# Reading the interface of a minibinder on a Salinivibrio beta-barrel

The binder covered a stretch of neighbouring beta strands rich in leucine, valine and aromatic side chains, bordered by more polar loops. That surface belongs to an outer membrane protein beta-barrel domain-containing protein from Salinivibrio. Nothing here rests on a binding experiment: the structures and the effects of mutations were all computed.

Target sequence: MITRLATSALFTTCLWVPTAQATNFDYNHIQVNTLANPSGLGGIARFSFTEGAHFVAKGRTQFEGDWYTSGGVGFHTPITDLVDLYGELEGAWLKRPKEIQNDTGEFATVIGAGMRAWVAPPIEANLYVGSIIFDQDDTTSLVEIGGRFHSTETLSLGATWRANGLEQNRLIFSVRYLY

Starting binder: SKRRNDEAFGDVPLTDADFDIALGANLDFVFGVIATLNADDDDDLSDDDKAARIAEHTAKFMDIMAGVIERRRERREAAQ

In silico complex, binder last:
Amino acid sequence: MITRLATSALFTTCLWVPTAQATNFDYNHIQVNTLANPSGLGGIARFSFTEGAHFVAKGRTQFEGDWYTSGGVGFHTPITDLVDLYGELEGAWLKRPKEIQNDTGEFATVIGAGMRAWVAPPIEANLYVGSIIFDQDDTTSLVEIGGRFHSTETLSLGATWRANGLEQNRLIFSVRYLY
Amino acid sequence: SKRRNDEAFGDVPLTDADFDIALGANLDFVFGVIATLNADDDDDLSDDDKAARIAEHTAKFMDIMAGVIERRRERREAAQ
């Protein structure tokens, strides 16, 4: 009996460890992406419609008859005073580069989770891991690791390395604007 | 949805002119860096040459942003 009360108190204590803080990062932004290896251009937009949820839209091309576009919803919550945890679920429509011209593209579901952390006063780090799921149970992993320098309260520079099974590993440099 | 990386300077906003300067500097940096990284397909640049070009873009960015920050500091002092 006493042992079960101590166990319950421990679980209760762990459960109320603070998660009720305002998020450490914004989820209202527009971003322009430049990509390397191969060169490309893209963008991301997020709109927070509640304190813990947002819409997300993404697009990119490497100018080789390809496109990637996706949209969906995400959730975000602070987990410490410096770190947010977030997750996103997206539907994607894409055409791979240099494919036959009558190909109308493929559909996939993208699901992932990540963290954004202040690692120094103007410097954010980001880690995102997920899966890209096609029809017929064809699945590939997605990993993004990056840093972001906040040059003003609304502007920031980002550098991100992205790996997935759809394309070569990419370096992405970006400017983000908070609205 | 407001601050946090401007805590040292308080709540004096950027002017429209300084916002435009900062936006241009951020964009120039990103496009300069990506052009340097993509030059491998067209040029025979060494890693040292690429690092030097990136350092030049960084120095230009920092110089422009230092001006923006200094003008903001002056406006804060004038407002007190």

The 80-residue binder had an N-terminal loop and two helices, with helix 1 supplying most of the interface. Each candidate was built from the running best and compared with it. Mutations always refer to the binder, and target residues are labelled as such.

## The helices against the strands

N38V was predicted to bind far more weakly than the starting design. In helix 1, the asparagine had rested against target A36 and S39, where a strand gives way to a loop. With valine, the binder could not be placed reliably. A greasy, beta-branched side chain may suit this partly polar edge poorly, and N38 stayed.

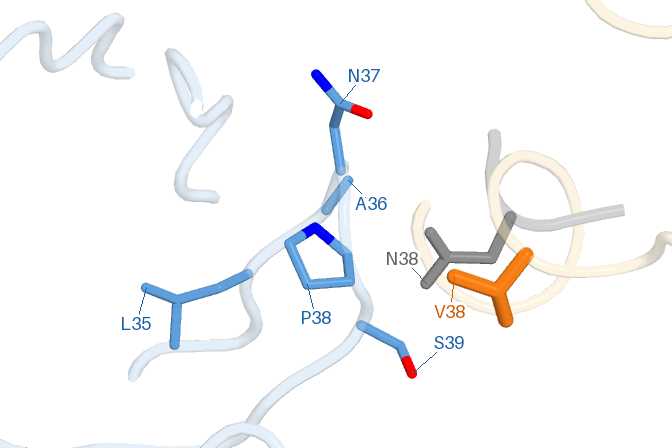
N38V beside target L35, A36, N37, P38 and S39, with the old side chain in gray, the new one in orange and target residues in blue. Dashes in these pictures mark polar contacts in a single prediction; the discussion ignores those that don't recur across predictions.

In helix 2, F61I was expected to hurt. The phenylalanine had lain against target F149 and L157, whereas isoleucine only grazed L157. Both side chains are hydrophobic, so the ring's reach and broad face were probably what mattered. The start remained the running best.

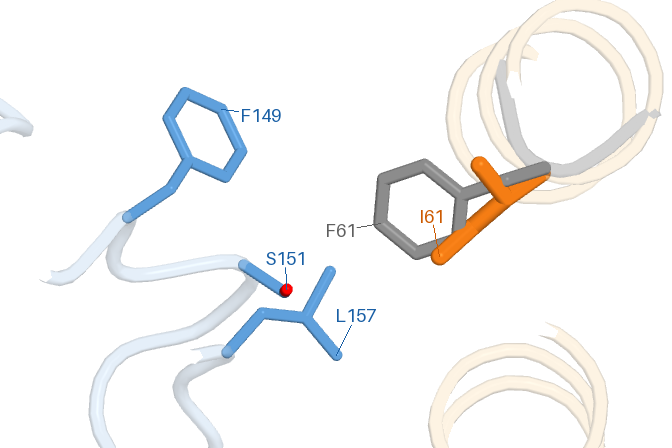
F61I with target F149, S151 and L157.

Much weaker binding was predicted for N26F, which was dropped. This helix 1 asparagine had hydrogen-bonded to target S151 while fitting against target L157 and V175. The mutant gave no dependable binding geometry. Phenylalanine cannot make that hydrogen bond and needs much more room, and either difference could have been responsible.

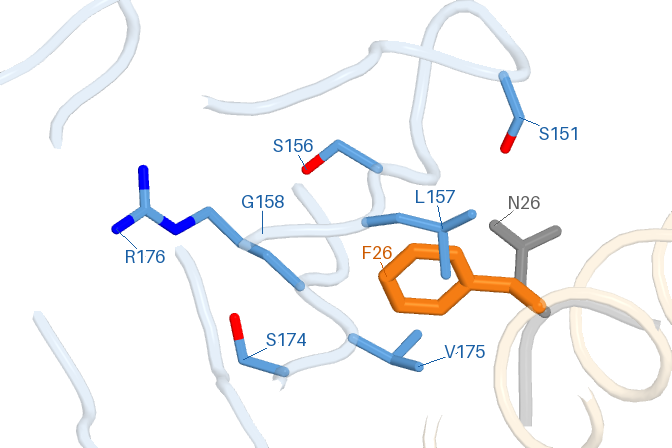
N26F laid onto the earlier design's pose, among target S151, S156, L157, G158, S174, V175 and R176.

F31G was expected to hurt badly. The helix 1 ring had covered target T34 and L41, and with glycine the model found no convincing placement. Besides removing that packing, glycine makes a backbone more flexible, so part of the damage may have come from a less stable helix. F31 was retained.

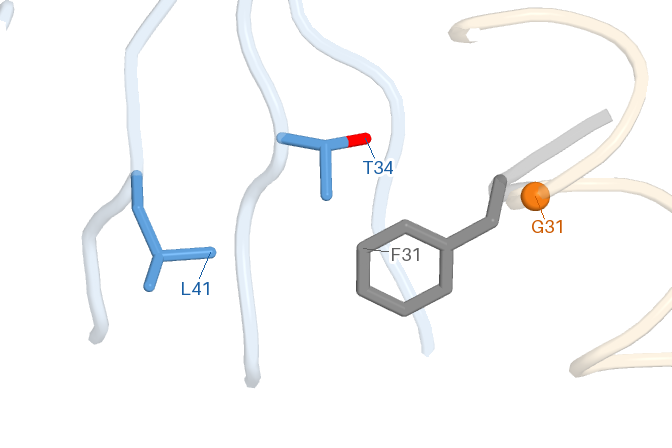
F31G next to target T34 and L41.

## The target's loops

R4Y, in the binder's N-terminal loop, was predicted to bind more tightly. Arginine had held no lasting contact, but tyrosine settled against the target's loop residues P121 and P122. Binder N5 also picked up a contact with target E153. Aromatic rings often stack well on proline, which plausibly gave the loop an anchor. This candidate became the running best.

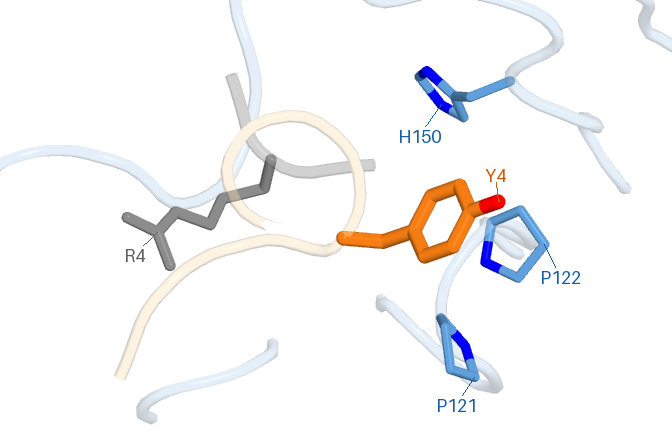
R4Y near target P121, P122 and H150, with the old binder laid onto the new pose.

The helix 2 mutation R72K was expected to hurt a great deal. Arginine had formed a salt bridge with target E153, and lysine formed one too. Elsewhere, binder F9 gained a contact with target S151, while binder N5 lost its contact with target E153. These small changes do not explain so large a drop. Arginine's longer reach and richer hydrogen bonding may have mattered, and it was kept.

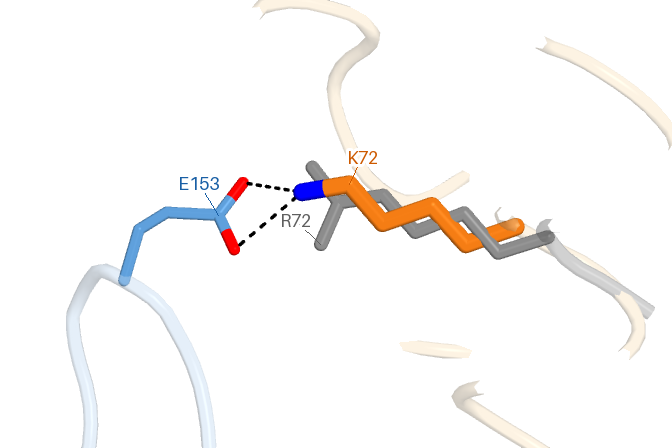
R72K and target E153.

At the same position, R72N was predicted to bind far more weakly. No trustworthy arrangement of the complex emerged. Asparagine is short and neutral, so it cannot replace the salt bridge to target E153. Together with the lysine result, this suggested a preference for arginine itself, beyond its charge. The running best still carried R4Y alone.

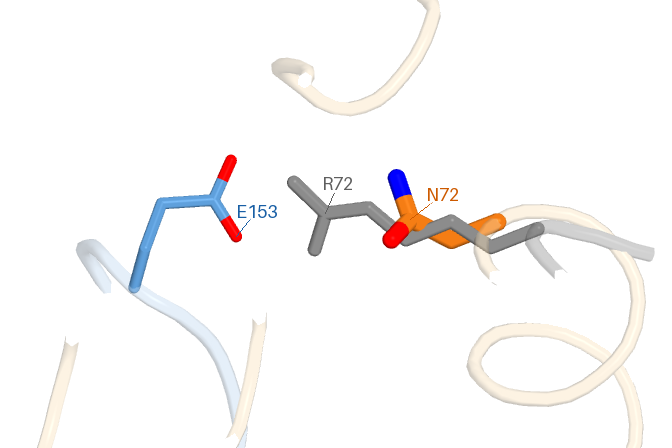
R72N and target E153.

## Helix 1 and the N-terminal loop

For F29Y, the prediction was much weaker binding. The helix 1 phenylalanine had leaned on target L157, and the tyrosine version could not be docked with any certainty. The only chemical difference is a hydroxyl group, which may have been costly to fit against a hydrophobic surface without a hydrogen-bonding partner. The mutation was discarded.

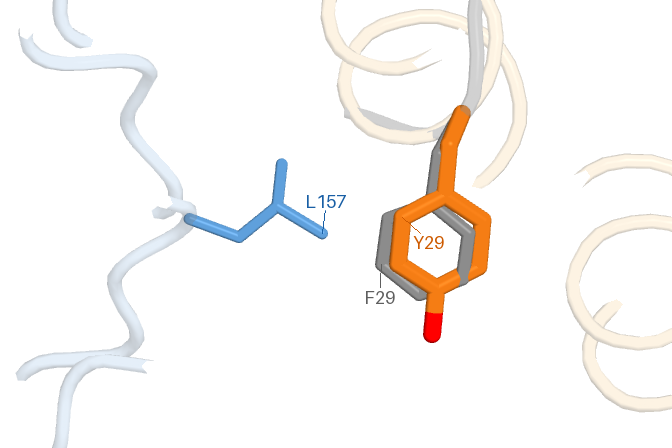
F29Y laid onto the earlier design's pose, beside target L157.

The pair N5Q/N38I was expected to hurt severely, and neither mutation was carried forward. Binder N5 had sat against target E153, while glutamine only brushed target W118 and E153. In the running best, binder N38 had hydrogen-bonded to the backbone of target L35 and N37 and touched target A36 and S39. Isoleucine kept just a faint contact with S39.

The effects also spread. Binder Y4, A8 and F29 gained contacts with target A120, P121 and F173, respectively, while binder F19, N26 and L27 lost theirs with target Y177, L157 and V175. The two mutations cannot be separated here, although the earlier valine result makes position 38 a reasonable suspect.

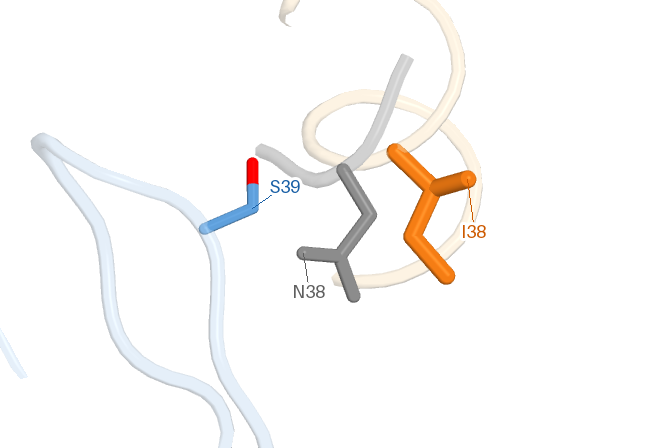
N38I near target S39, with the old binder laid onto the new pose.

L23H was predicted to bind much more weakly and was set aside. This helix 1 leucine had met target L155 in a simple hydrophobic pairing, and histidine left the binder without a well-defined position. Its polar ring probably made a poor substitute on such an oily patch.

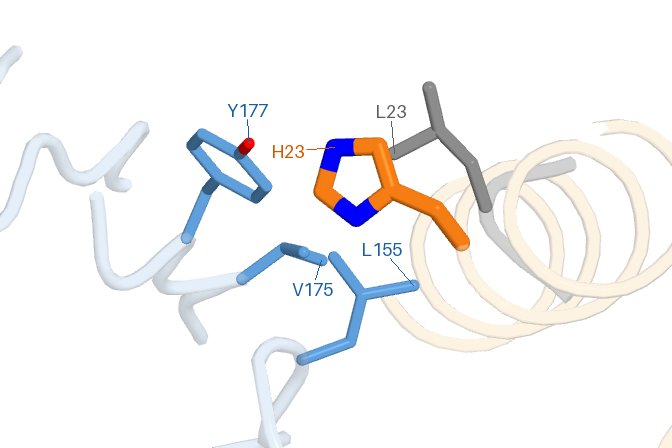
L23H laid onto the earlier design's pose, with target L155, V175 and Y177.

Back in the N-terminal loop, A8Y was expected to help. Alanine had made no consistent contact, whereas tyrosine reached target P121 and P122. Binder F9 also came to lie against target H150 and S151, although binder N5 let go of target E153. As at position 4, a ring on the prolines seems to have put an idle residue to work, perhaps steadying the nearby loop as well. The running best became R4Y/A8Y.

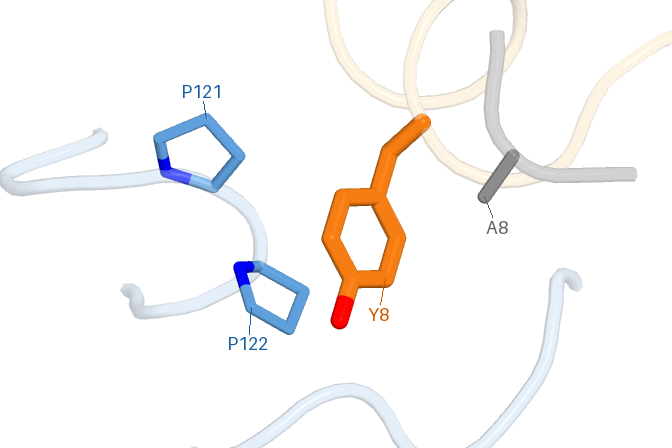
A8Y with target P121 and P122.

N38F was predicted to weaken binding greatly. The asparagine had hydrogen-bonded to target S39 and the backbone of target L35, while also touching target A36. Phenylalanine instead lay across target S39, G40, L41 and F63, and the binder shifted. New contacts appeared along helix 1, including a hydrogen bond from the backbone of binder L37 to target S39, but binder F9 came away from target H150 and S151.

Every candidate with a hydrophobic residue at position 38 had fared badly, which suggests that extra packing could not replace a small polar group there. N38 was kept.

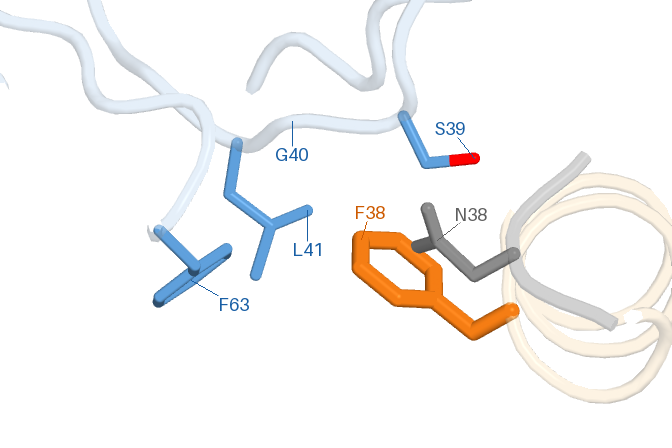
N38F among target S39, G40, L41 and F63, with the old binder laid onto the new pose.

## The strand-facing side of the helices

Tighter binding was predicted for I34T in helix 1. Isoleucine had rested against target T34, L35 and A36. Threonine preserved those contacts and added a hydrogen bond to target T34, which happens to share its number. Binder V30 exchanged its packing against that same target threonine for a backbone hydrogen bond. Meanwhile, binder S1 lost touch with target N24, and binder N38 lost its hydrogen bond to target S39.

Threonine is beta-branched like isoleucine, so it probably kept enough of the fit while offering the target's hydroxyl a partner. The running best was now R4Y/A8Y/I34T.

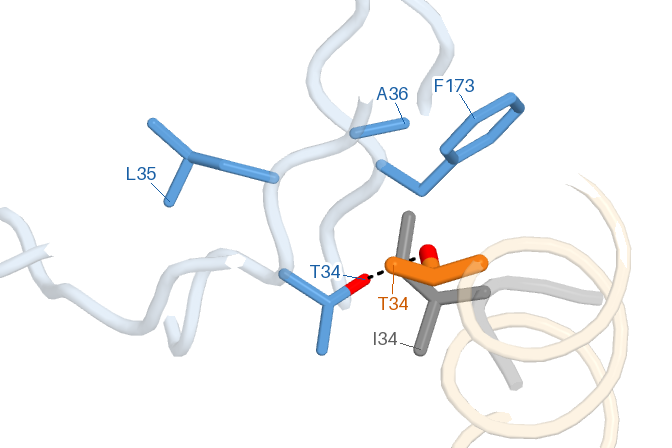
I34T beside target T34, L35, A36 and F173.

L23W was expected to hurt. Leucine had contacted target L155, and tryptophan extended that to target V175 and Y177, so the contacts alone do not account for the loss. Considered alongside histidine, the result suggests that this site preferred leucine's aliphatic shape to a rigid ring. Leucine stayed.

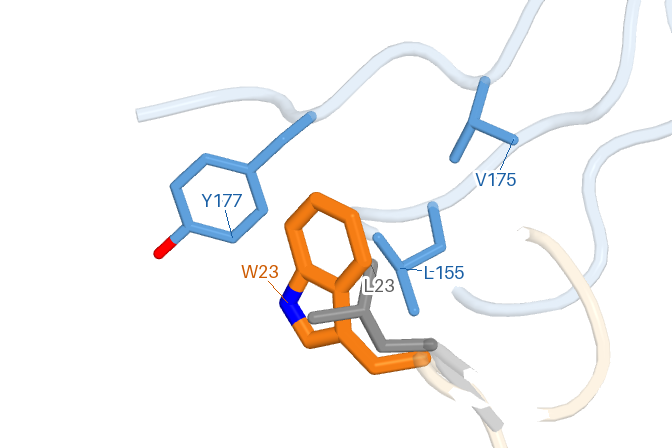
L23W with target L155, V175 and Y177.

V30N/F31W, both in helix 1, left predicted binding about the same. Like valine, the asparagine lay against target F173, S174 and V175. It hydrogen-bonded to target T34, as valine's backbone had, and also to the backbone of target S174. The tryptophan, however, lost phenylalanine's hold on target T34 and L41 and found no stable replacement.

A gain at one position may have offset a loss at the other, or both may have mattered little. Either way, losing the F31 contacts was tolerable in this setting, which hints that glycine had done more than remove packing. The running best did not change.

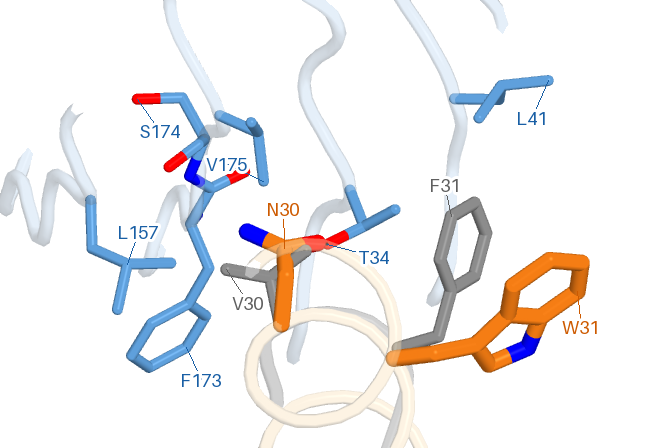
V30N/F31W among target T34, L41, L157, F173, S174 and V175.

F19W was expected to make little difference. Early in helix 1, phenylalanine had touched target L155 and Y177, while tryptophan touched only Y177. Either ring apparently served as a partner for the target's tyrosine, and the mutation was not adopted.

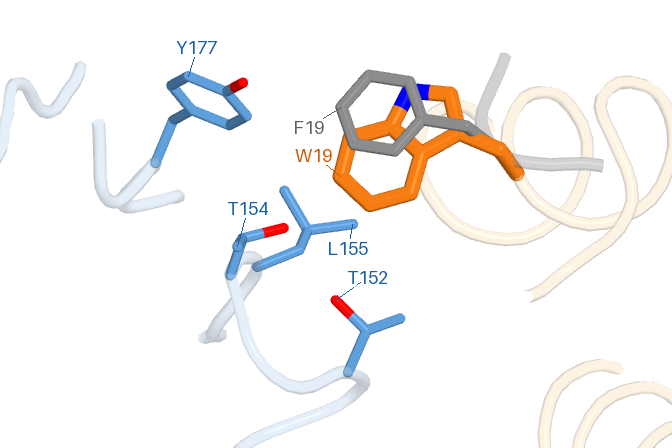
F19W near target T152, T154, L155 and Y177.

V30A/I69R was predicted to bind more tightly. In helix 1, alanine kept the backbone hydrogen bond to target T34 but gave up valine's packing against target F173, S174 and V175. The neighbouring binder F29 gained a contact with target F173. In helix 2, isoleucine had made no regular contact, and arginine only skimmed target F149.

A smaller residue at position 30 might have let the helix settle differently, or arginine might have suited an outlying position better. The contacts do not decide this, and neither mutation was tested alone. Both were carried forward.

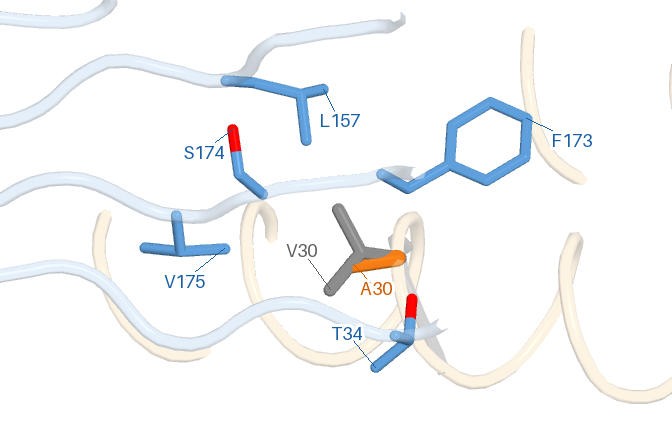
V30A with target T34, L157, F173, S174 and V175.

## The whole interface

The best design overall was R4Y/A8Y/V30A/I34T/I69R. It was predicted to bind far more tightly than the start, and its interface was modelled with confidence.

Final binder: SKRYNDEYFGDVPLTDADFDIALGANLDFAFGVTATLNADDDDDLSDDDKAARIAEHTAKFMDIMAGVRERRRERREAAQ

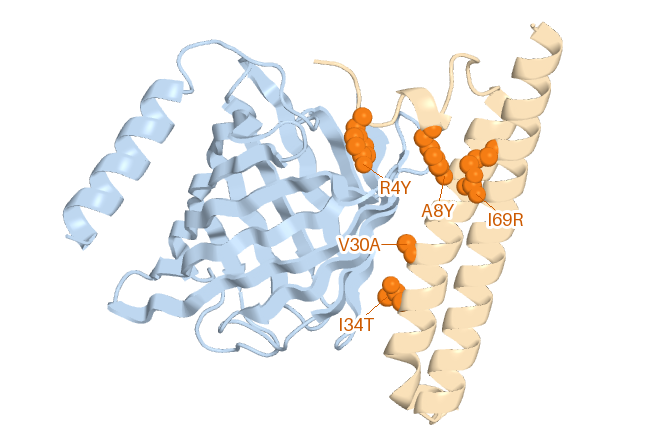
The whole final complex, with the target in pale blue, the binder in pale orange and the side chains that differ from the start as orange spheres.

On this target, the predictions favored closely fitted hydrophobic side chains over the strands: leucine at binder position 23 against target L155, and phenylalanines at 29 and 61 around target L157. Position 19 accepted either phenylalanine or tryptophan against target Y177, and binder F31 covered target T34 and L41. In the N-terminal loop, tyrosines at 4 and 8 were favored against target P121 and P122.

They also favored specific polar partners: binder N26 for target S151, binder T34 for target T34, binder N38 for the target backbone at L35 and N37, and binder R72 for target E153. Alanine at 30 and arginine at 69 were supported only as a pair.

The changes to avoid, according to the predictions, were hydrophobic replacements for binder N38, phenylalanine at 26, glycine at 31, tyrosine at 29, histidine or tryptophan at 23, isoleucine at 61, and lysine or asparagine at 72. Added rings were expected to help where loop residues had lacked a partner, but offered no predicted gain at the helix positions tried, which were already engaged with the target.